# Substitutions in a minibinder against an atypical PilZ domain protein

The target is a cyclic di-GMP receptor atypical PilZ domain-containing protein from Rhodanobacteraceae.

Target sequence: MNASAWDEFQQLLACEGDWLAELEPLSLPLDERMAAGYAERNLAALGMLDVLDERTAEVSDEDSPLVQDLARMDAKLTALIHIINRVLIPDALTRPRHTLRFNAVGALVPPALAPAGEGALLRIRLDACPSFPLELPVRVERRFPDGRVFLTFENHSDALGEGLERMVFRHHRRRVAVTRQGHGPAA

Starting binder: MSFEELLRQARRSRNSMSERDLTYGLPSAFNAVASNPDLSIEDKEIAIQVMLVYLQELIRRRRRRR

The two are predicted to dock like this:
């Protein structure tokens, strides 16, 4: 029995939160060059997020001089990313944030983002890298009575899916870490 | 590809690159550093120079658009 994309989306872990997000019309199917370009740029953004999110999660105060030298270089790279985000701040940072849910299968977007057509480009600016958004070609899979829309990713690849899964898992870990795990076991 | 070659390529191609390609050249250069944990401090500094090449071109284009 083949599960629908919506069923698969609901079964898998997802990022849920408020992000700067946009949808712009995009004609589908993409030509091969456009599809490759979006995939390459999304993988670059996800790769950077892998490094930035991993570094933030690994707070270490090692005494070794080599570890301290590496920590200083990582701090310089992180500072450079912050400078880049300030210098390249897009006008989109003044736009409203939207509550949405997404994972490697697709995205569930609120009515305010619902696309008019069947194909769109979903742009999501993650807080760690607002200057390097994910720009994901999507297709409308289902429109719900409350106005929300479920979108599936067009031209999904194994590499893109794995990158999205890693990002989703790290997002989940950060939420769990913030909610003090050792406090108040149920009696 | 070495970071010296990446830097030469960035300098050669920056004027012909699209704004999207310049923008995502930044995380691409950053990821090349992150994919190799054995890089020297010198190599990391050259990678920062690659990122600055793309950034400087983006800033120059933004100023011309006023």
């Amino acid at each position: 029995m083949n599960a629908s994309a919506w069923d698969e989306f609901q079964q898998l872990l997802a990022c849920e939160g408020d992000w700067l997000a946009e949808l712009e019309p995009l004609s589908l199917p993409l030509d091969e060059r456009m599809a490759a370009g979006y995939a390459e740029r999304n993988l670059a953004a996800l790769g950077m997020l892998d490094v930035l999110d991993e570094r933030t999660a690994e707070v270490s105060d090692e005494d070794s001089p080599l570890v301290q030298d590496l920590a200083r270089m990582d701090a310089k790279l992180t500072a450079l990313i912050h400078i880049i985000n300030r210098v390249l701040i897009p006008d989109a940072l003044t736009r409203p944030r939207h509550t949405l849910r997404f994972n490697a299968v697709g995205a569930l977007v609120p009515p305010a983002l619902a696309p008019a057509g069947e194909g769109a480009l979903l742009r999501i600016r993650l807080d760690a890298c607002p200057s390097f958004p994910l720009e994901l070609p999507v297709r409308v899979e289902r429109r719900f009575p409350d106005g929300r829309v479920f979108l599936t990713f067009e031209n999904h690849s194994d590499a893109l899916g794995e990158g999205l899964e890693r990002m989703v898992f790290r997002h989940h870990r950060r939420r769990v870490a913030v909610t003090r795990q050792g406090h108040g076991p149920a009696a | 590809m070495s970071f010296e070659e990446l830097l030469r390529q960035a300098r050669r191609s920056r004027n012909s690159m699209s704004e999207r390609d310049l923008t995502y050249g930044l995380p691409s250069a950053f990821n090349a550093v992150a994919s190799n944990p054995d890089l020297s401090i010198e190599d990391k500094e050259i990678a920062i120079q690659v990122m600055l090449v793309y950034l400087q071109e983006l800033i120059r284009r933004r100023r011309r658009r006023r």

All structures and outcomes here are computed predictions, untested by experiment.

## Trial 1: R to T at position 20, N to S at position 31, K to I at position 44

Binder R20 forms a salt bridge with target E135, N31 hydrogen-bonds to the target backbone at A44 and M48, and K44 touches target M73. Can all three be replaced?

Result: The variant ranks far worse and cannot be placed reliably. The shorter side chains may fail to reach their polar partners.

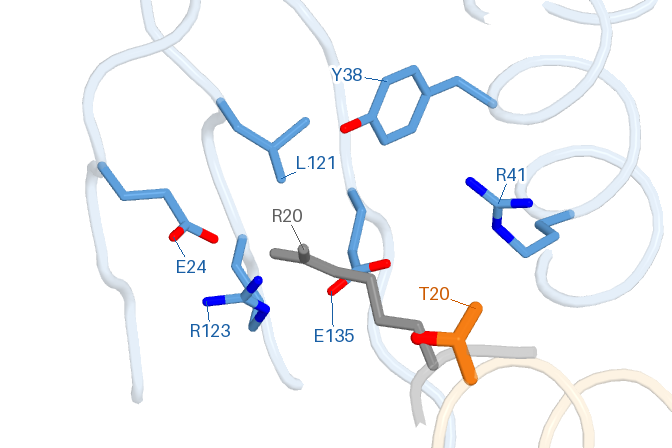
R to T at position 20 near target R41 and E135, with the old side chain gray, the new orange and target residues blue. Only one of the repeated predictions is pictured each time, with dashes for its possible hydrogen bonds; the text counts only contacts that most of the models share.

## Trial 2: R to E at position 20, D to E at position 43

Binder R20 pairs with target E135 but also lies near the target's positive R41 and R123. Binder D43 has no steady contact. Does reversing R20's charge help?

Result: This design ranks worse, with an uncertain pose. Repulsion from target E135 may outweigh attraction to the arginines.

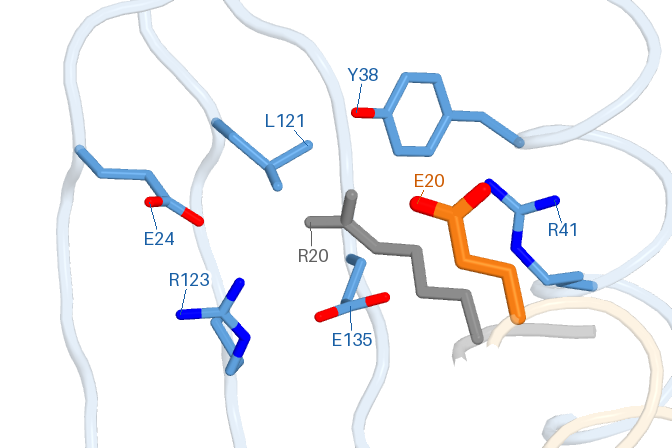
R to E at position 20, near target R41, R123 and E135.

## Trial 3: P to M at position 27, S to R at position 35

In the binder's second helix, P27 rests on target A44, M48 and F132, while S35 has no steady partner. What do longer side chains do?

Result: The pair is predicted to bind far better and becomes the incumbent. M27 keeps proline's contacts and adds target R41 and A45. R35 meets target G47 and V51 and forms a salt bridge with D50, despite nearby R166. Either substitution could contribute, and removing proline may also steady the helix.

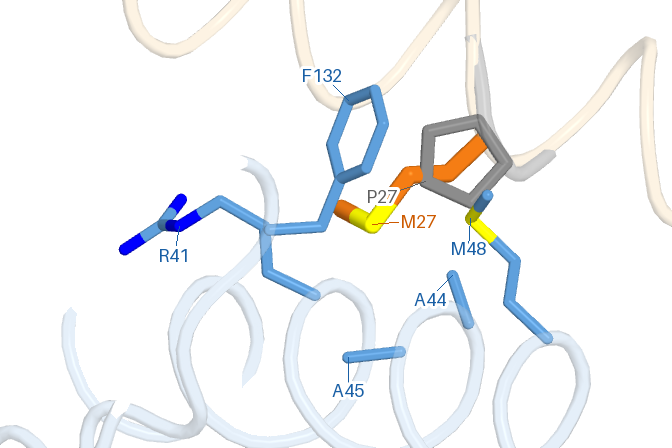
P to M at position 27, among target R41, A44, A45, M48 and F132.

## Trial 4: R to M at position 20, L to V at position 55, R to I at position 62

Binder R20 touches target R41, L55 lies against target I84 and L88, and R62 hydrogen-bonds to L88's backbone. Will these nonpolar replacements serve?

Result: It is a far poorer predicted binder. V55 no longer reaches target L88, and I62 lacks the hydrogen bond, probably loosening this end of the interface.

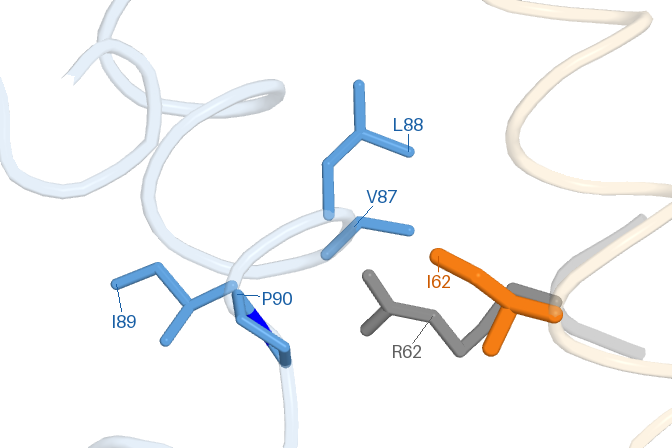
R to I at position 62, beside target V87 and L88.

## Trial 5: Y to N at position 24, L to W at position 55

Binder Y24 covers target E40, R41 and A44, and L55 meets target I84 and L88. What if one shrinks while the other grows?

Result: The design ranks far worse, and no dependable pose emerges. Lost aromatic packing or crowding by tryptophan could be responsible.

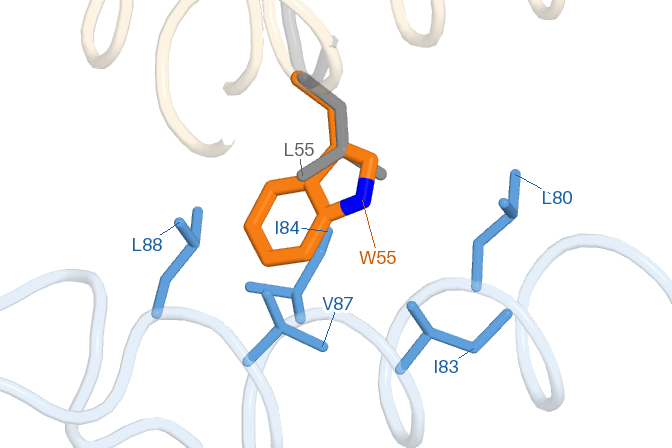
L to W at position 55, overlaid on the incumbent's pose near target I84 and L88.

## Trial 6: R to S at position 14, T to E at position 23

Binder R14, in the first helix, has no lasting contact, while T23 touches target F132. How does a more negative binder fare?

Result: The change is computed to be favorable, giving a new incumbent. E23 retains target F132 and forms a salt bridge with target R41, which also gains a hydrogen bond from binder R20's backbone. S14 has no steady partner, so E23 is the likelier, though unisolated, cause.

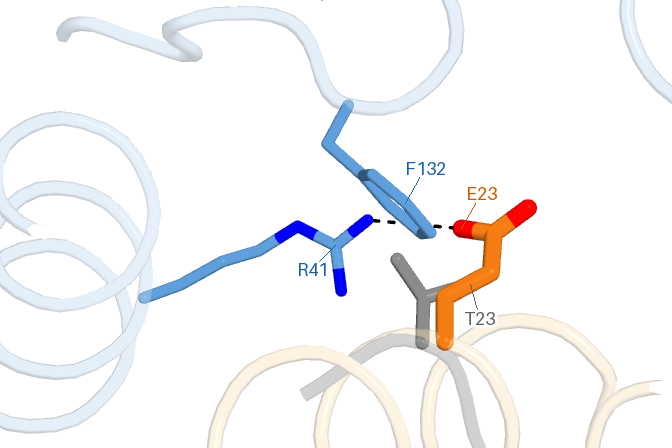
T to E at position 23, with target R41 and F132.

## Trial 7: Y to F at position 24, L to W at position 26

Binder Y24 lies on target E40, R41 and A44, and L26 on target I84 and F132. Does dropping a hydroxyl while adding bulk pay?

Result: Predicted binding is far worse. F24 keeps its partners and W26 adds target M48 and I81, but binder R20 loses its hold on target R41. The larger ring may shift the helix.

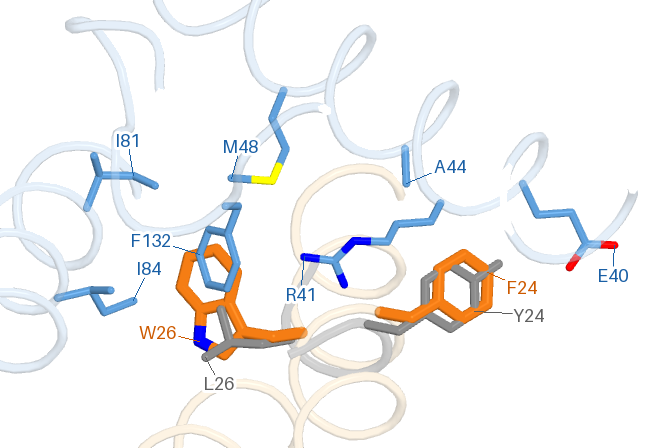
Y to F at position 24 and L to W at position 26, with target R41, M48, I81 and F132.

## Trial 8: K to Y at position 44, M to F at position 51

In the binder's third helix, K44 grazes target L70 and M73, and M51 sits against target L77 and L80. Do aromatic rings suit this surface?

Result: The variant ranks far worse. Y44 meets target M73 and F51 trades target L77 for I81 and I84, while binder F30 and I41 lose contacts. The rings may disturb neighboring packing.

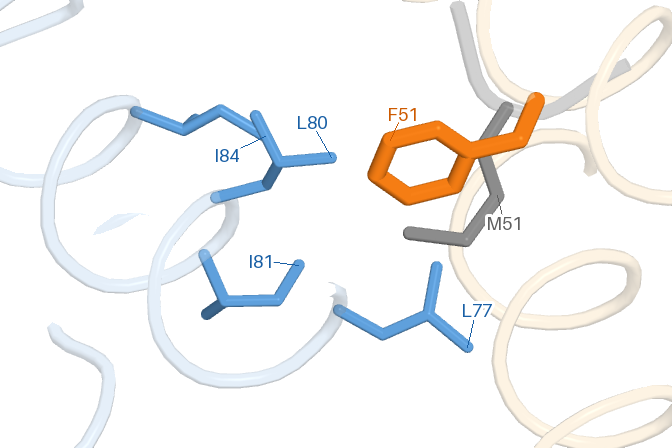
M to F at position 51, among target L77, L80, I81 and I84.

## Trial 9: R to E at position 20, A to K at position 34

Binder R20 engages target R41 and E135, and A34 touches target V51. What does rearranging the charges do?

Result: It is computed to be strongly unfavorable. K34 gains a salt bridge to target D74, but the bridges to target E135 and R41 disappear, plausibly a poor exchange.

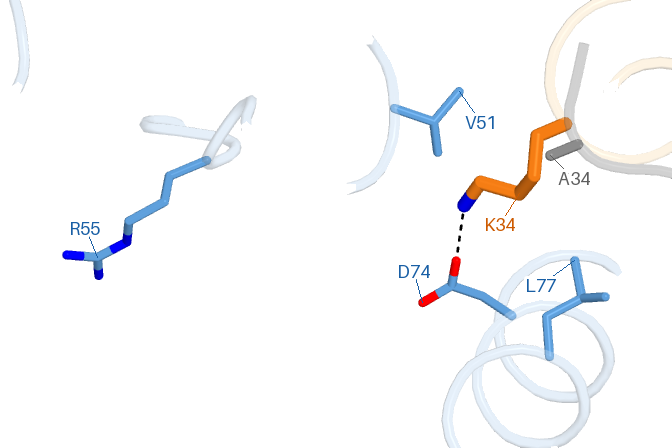
A to K at position 34, near target V51, D74 and L77.

## Trial 10: Y to F at position 24, R to K at position 62

Binder Y24 contacts target E40, R41 and A44, while R62 hydrogen-bonds to target L88's backbone. Do conservative substitutions matter here?

Result: The ranking is about the same, and the incumbent stays. F24 preserves the packing, suggesting the hydroxyl is dispensable. K62's salt bridge to target D91 may offset its lost hydrogen bond.

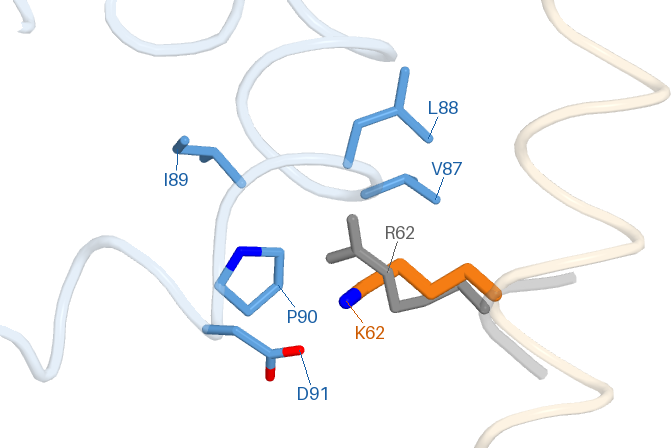
R to K at position 62, near target L88, P90 and D91.

## Trial 11: R to E at position 20, L to W at position 26

Binder R20 holds target R41 and E135, and L26 meets target I84 and F132. How do charge reversal and extra bulk combine?

Result: This is a far poorer predicted binder, without a trustworthy pose. Placing an acid near target E135 is one possible cause.

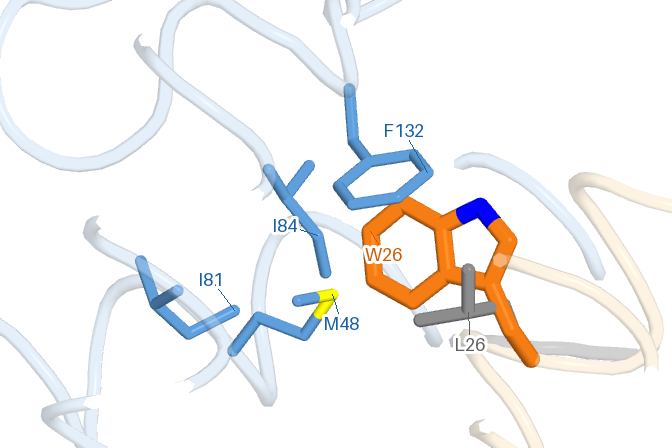
L to W at position 26, overlaid on the incumbent's pose near target I84 and F132.

## Trial 12: R to Y at position 20, V to F at position 33, R to S at position 35

Binder R20 and R35 pair with target E135 and D50, respectively, and V33 touches target L77. Can neutral residues stand in?

Result: The design ranks far worse. F33 adds target M73, but both salt bridges vanish, which probably costs more than the packing returns.

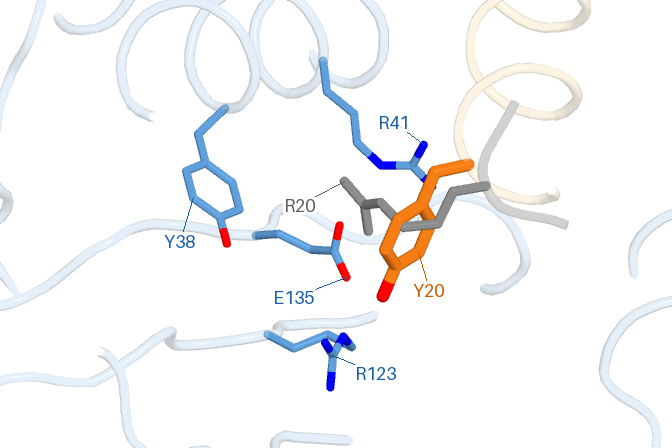
R to Y at position 20, near target R41 and E135.

## Trial 13: F to Y at position 30, R to K at position 35, I to L at position 41

Binder F30 nestles among target M48, V51, L52, L77 and I81. R35 pairs with target D50, and I41 touches target L66, D69 and L70. Are close relatives interchangeable?

Result: Together they are predicted to bind far worse. K35 keeps the bridge, L41 trades target L70 for M73, and Y30 loses target L52. A hydroxyl may be costly in such oily surroundings.

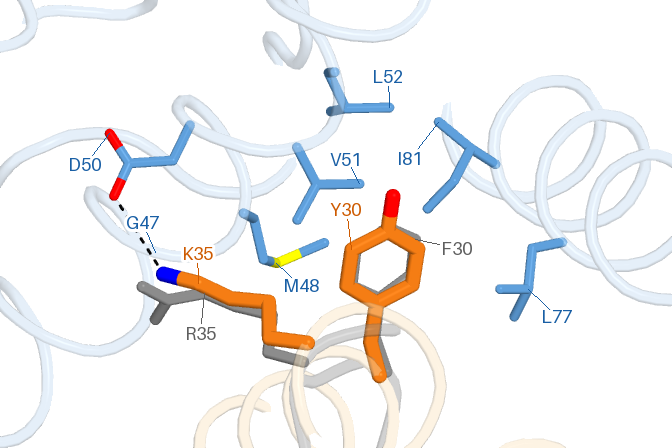
F to Y at position 30 and R to K at position 35, with target M48, D50, V51 and L52.

## Trial 14: M to Q at position 27, F to I at position 30, K to E at position 44

Binder M27 and F30 cover the hydrophobic patch around target M48, while K44 brushes target L70 and M73. Is a more polar, less aromatic face acceptable?

Result: It ranks far worse, with no convincing placement. Poorer coverage of that patch is a plausible reason.

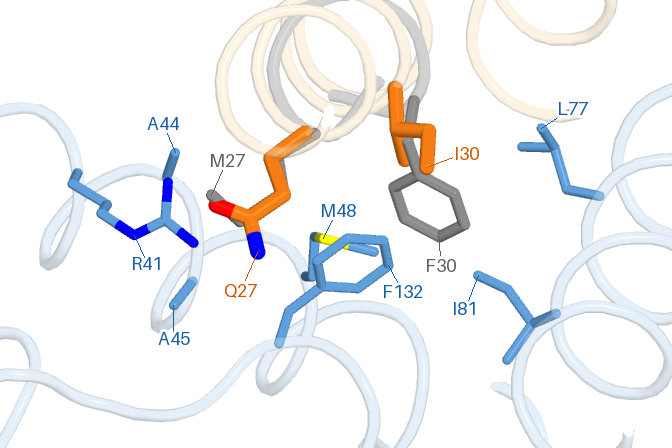
M to Q at position 27 and F to I at position 30, overlaid on the incumbent's pose near target M48, L77 and F132.

## Trial 15: I to N at position 41, I to L at position 48

Binder I41 rests on target L66, D69 and L70, and I48 on target K76. What follows from replacing both isoleucines?

Result: The pair is computed to be strongly unfavorable. L48 moves to target M73 and L77. N41 hydrogen-bonds to target D69 but gives up both leucines, probably sacrificing useful hydrophobic burial.

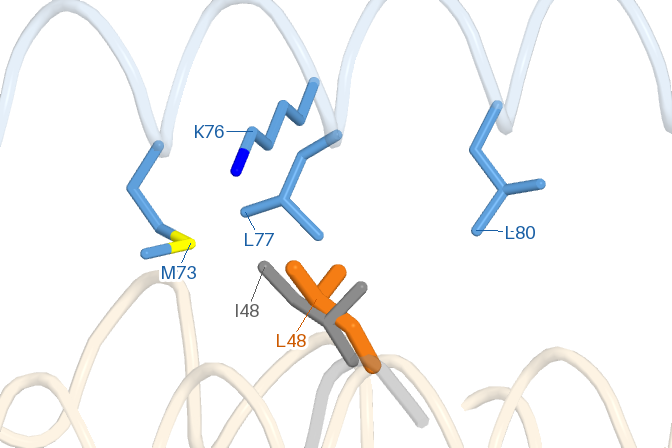
I to L at position 48, beside target M73, K76 and L77.

## Trial 16: L to W at position 26, L to V at position 39

Binder L26 touches target I84 and F132, while L39 sits in a binder loop with no steady partner. How does this combination fare?

Result: It ranks worse, although W26 adds target M48 and I81. The contacts do not explain the decline.

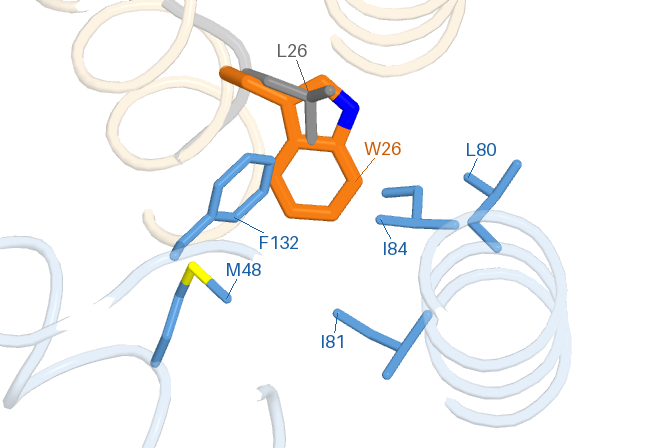
L to W at position 26, among target M48, I81, I84 and F132.

## Trial 17: I to M at position 41, M to Y at position 51

Binder I41 meets target L66, D69 and L70, and M51 meets target L77 and L80. Can different shapes fill these sites?

Result: The variant is predicted to bind far worse. M41 has no steady contact, Y51 only skims the target, and binder L26, I48 and L55 each lose a partner, suggesting a poorer fit overall.

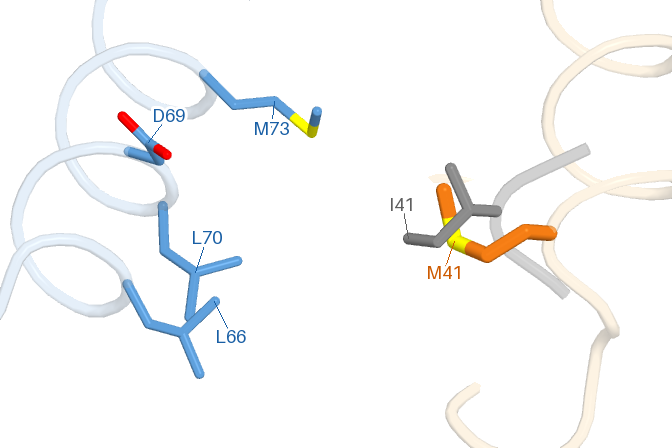
I to M at position 41, near target L66, D69 and L70.

## Trial 18: Y to F at position 24, L to W at position 26, L to E at position 52

Binder Y24 covers target E40, R41 and A44, L26 meets target I84 and F132, and L52 touches target L80. What does an added glutamate do to trial 7's pair?

Result: This design ranks better and becomes the incumbent. F24 keeps its partners, W26 adds target M48, L80 and I81, and E52 only grazes L80. Binder R20 keeps its hold on target R41. E52 is the sole difference from trial 7, so it accounts for the reversal in this background. It may leave room for W26 to settle, though the contacts cannot establish that.

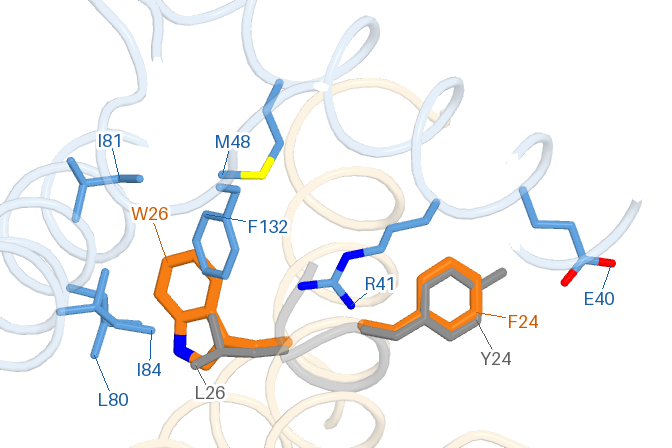
Y to F at position 24 and L to W at position 26, with target R41, M48, L80 and F132.

## What this target wants from a binder

The best design carries the substitutions of trials 3, 6 and 18 and ranks far better than the start.

Final binder: MSFEELLRQARRSSNSMSERDLEFGWMSAFNAVARNPDLSIEDKEIAIQVMEVYLQELIRRRRRRR

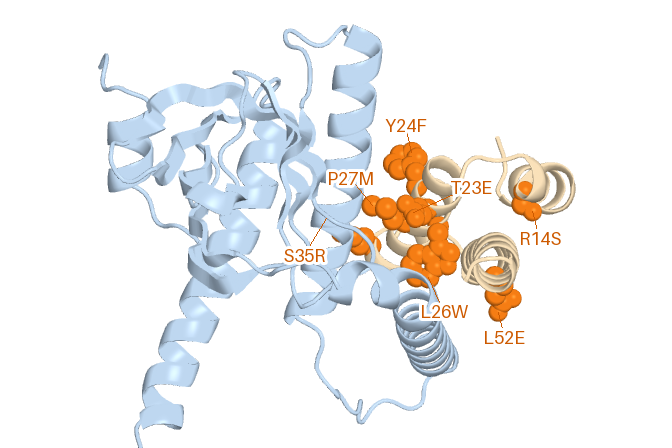
The final complex, with the target pale blue, the binder pale orange and substituted side chains as orange spheres.

The predictions favor a hydrophobic center, with binder M27 and F30 covering the target surface around M48, L77 and F132. Along the binder's third helix, they favor aliphatic I41, I48, M51 and L55. W26 is favored only alongside F24 and E52.

Around that center, they favor matched charges: binder R20 with target E135, binder E23 with target R41, and binder R35 with target D50. Binder N31 supplies hydrogen bonds to the target backbone. Position 24 appears to accept Y or F, and position 62 R or K.

Designs rank lower when they replace binder R20, F30, I41 or L55, or put an aromatic ring at position 51. Each of those substitutions comes with others, so individual blame is uncertain. Extra contacts are also an unreliable guide, since several variants gain them and are still poorer predicted binders.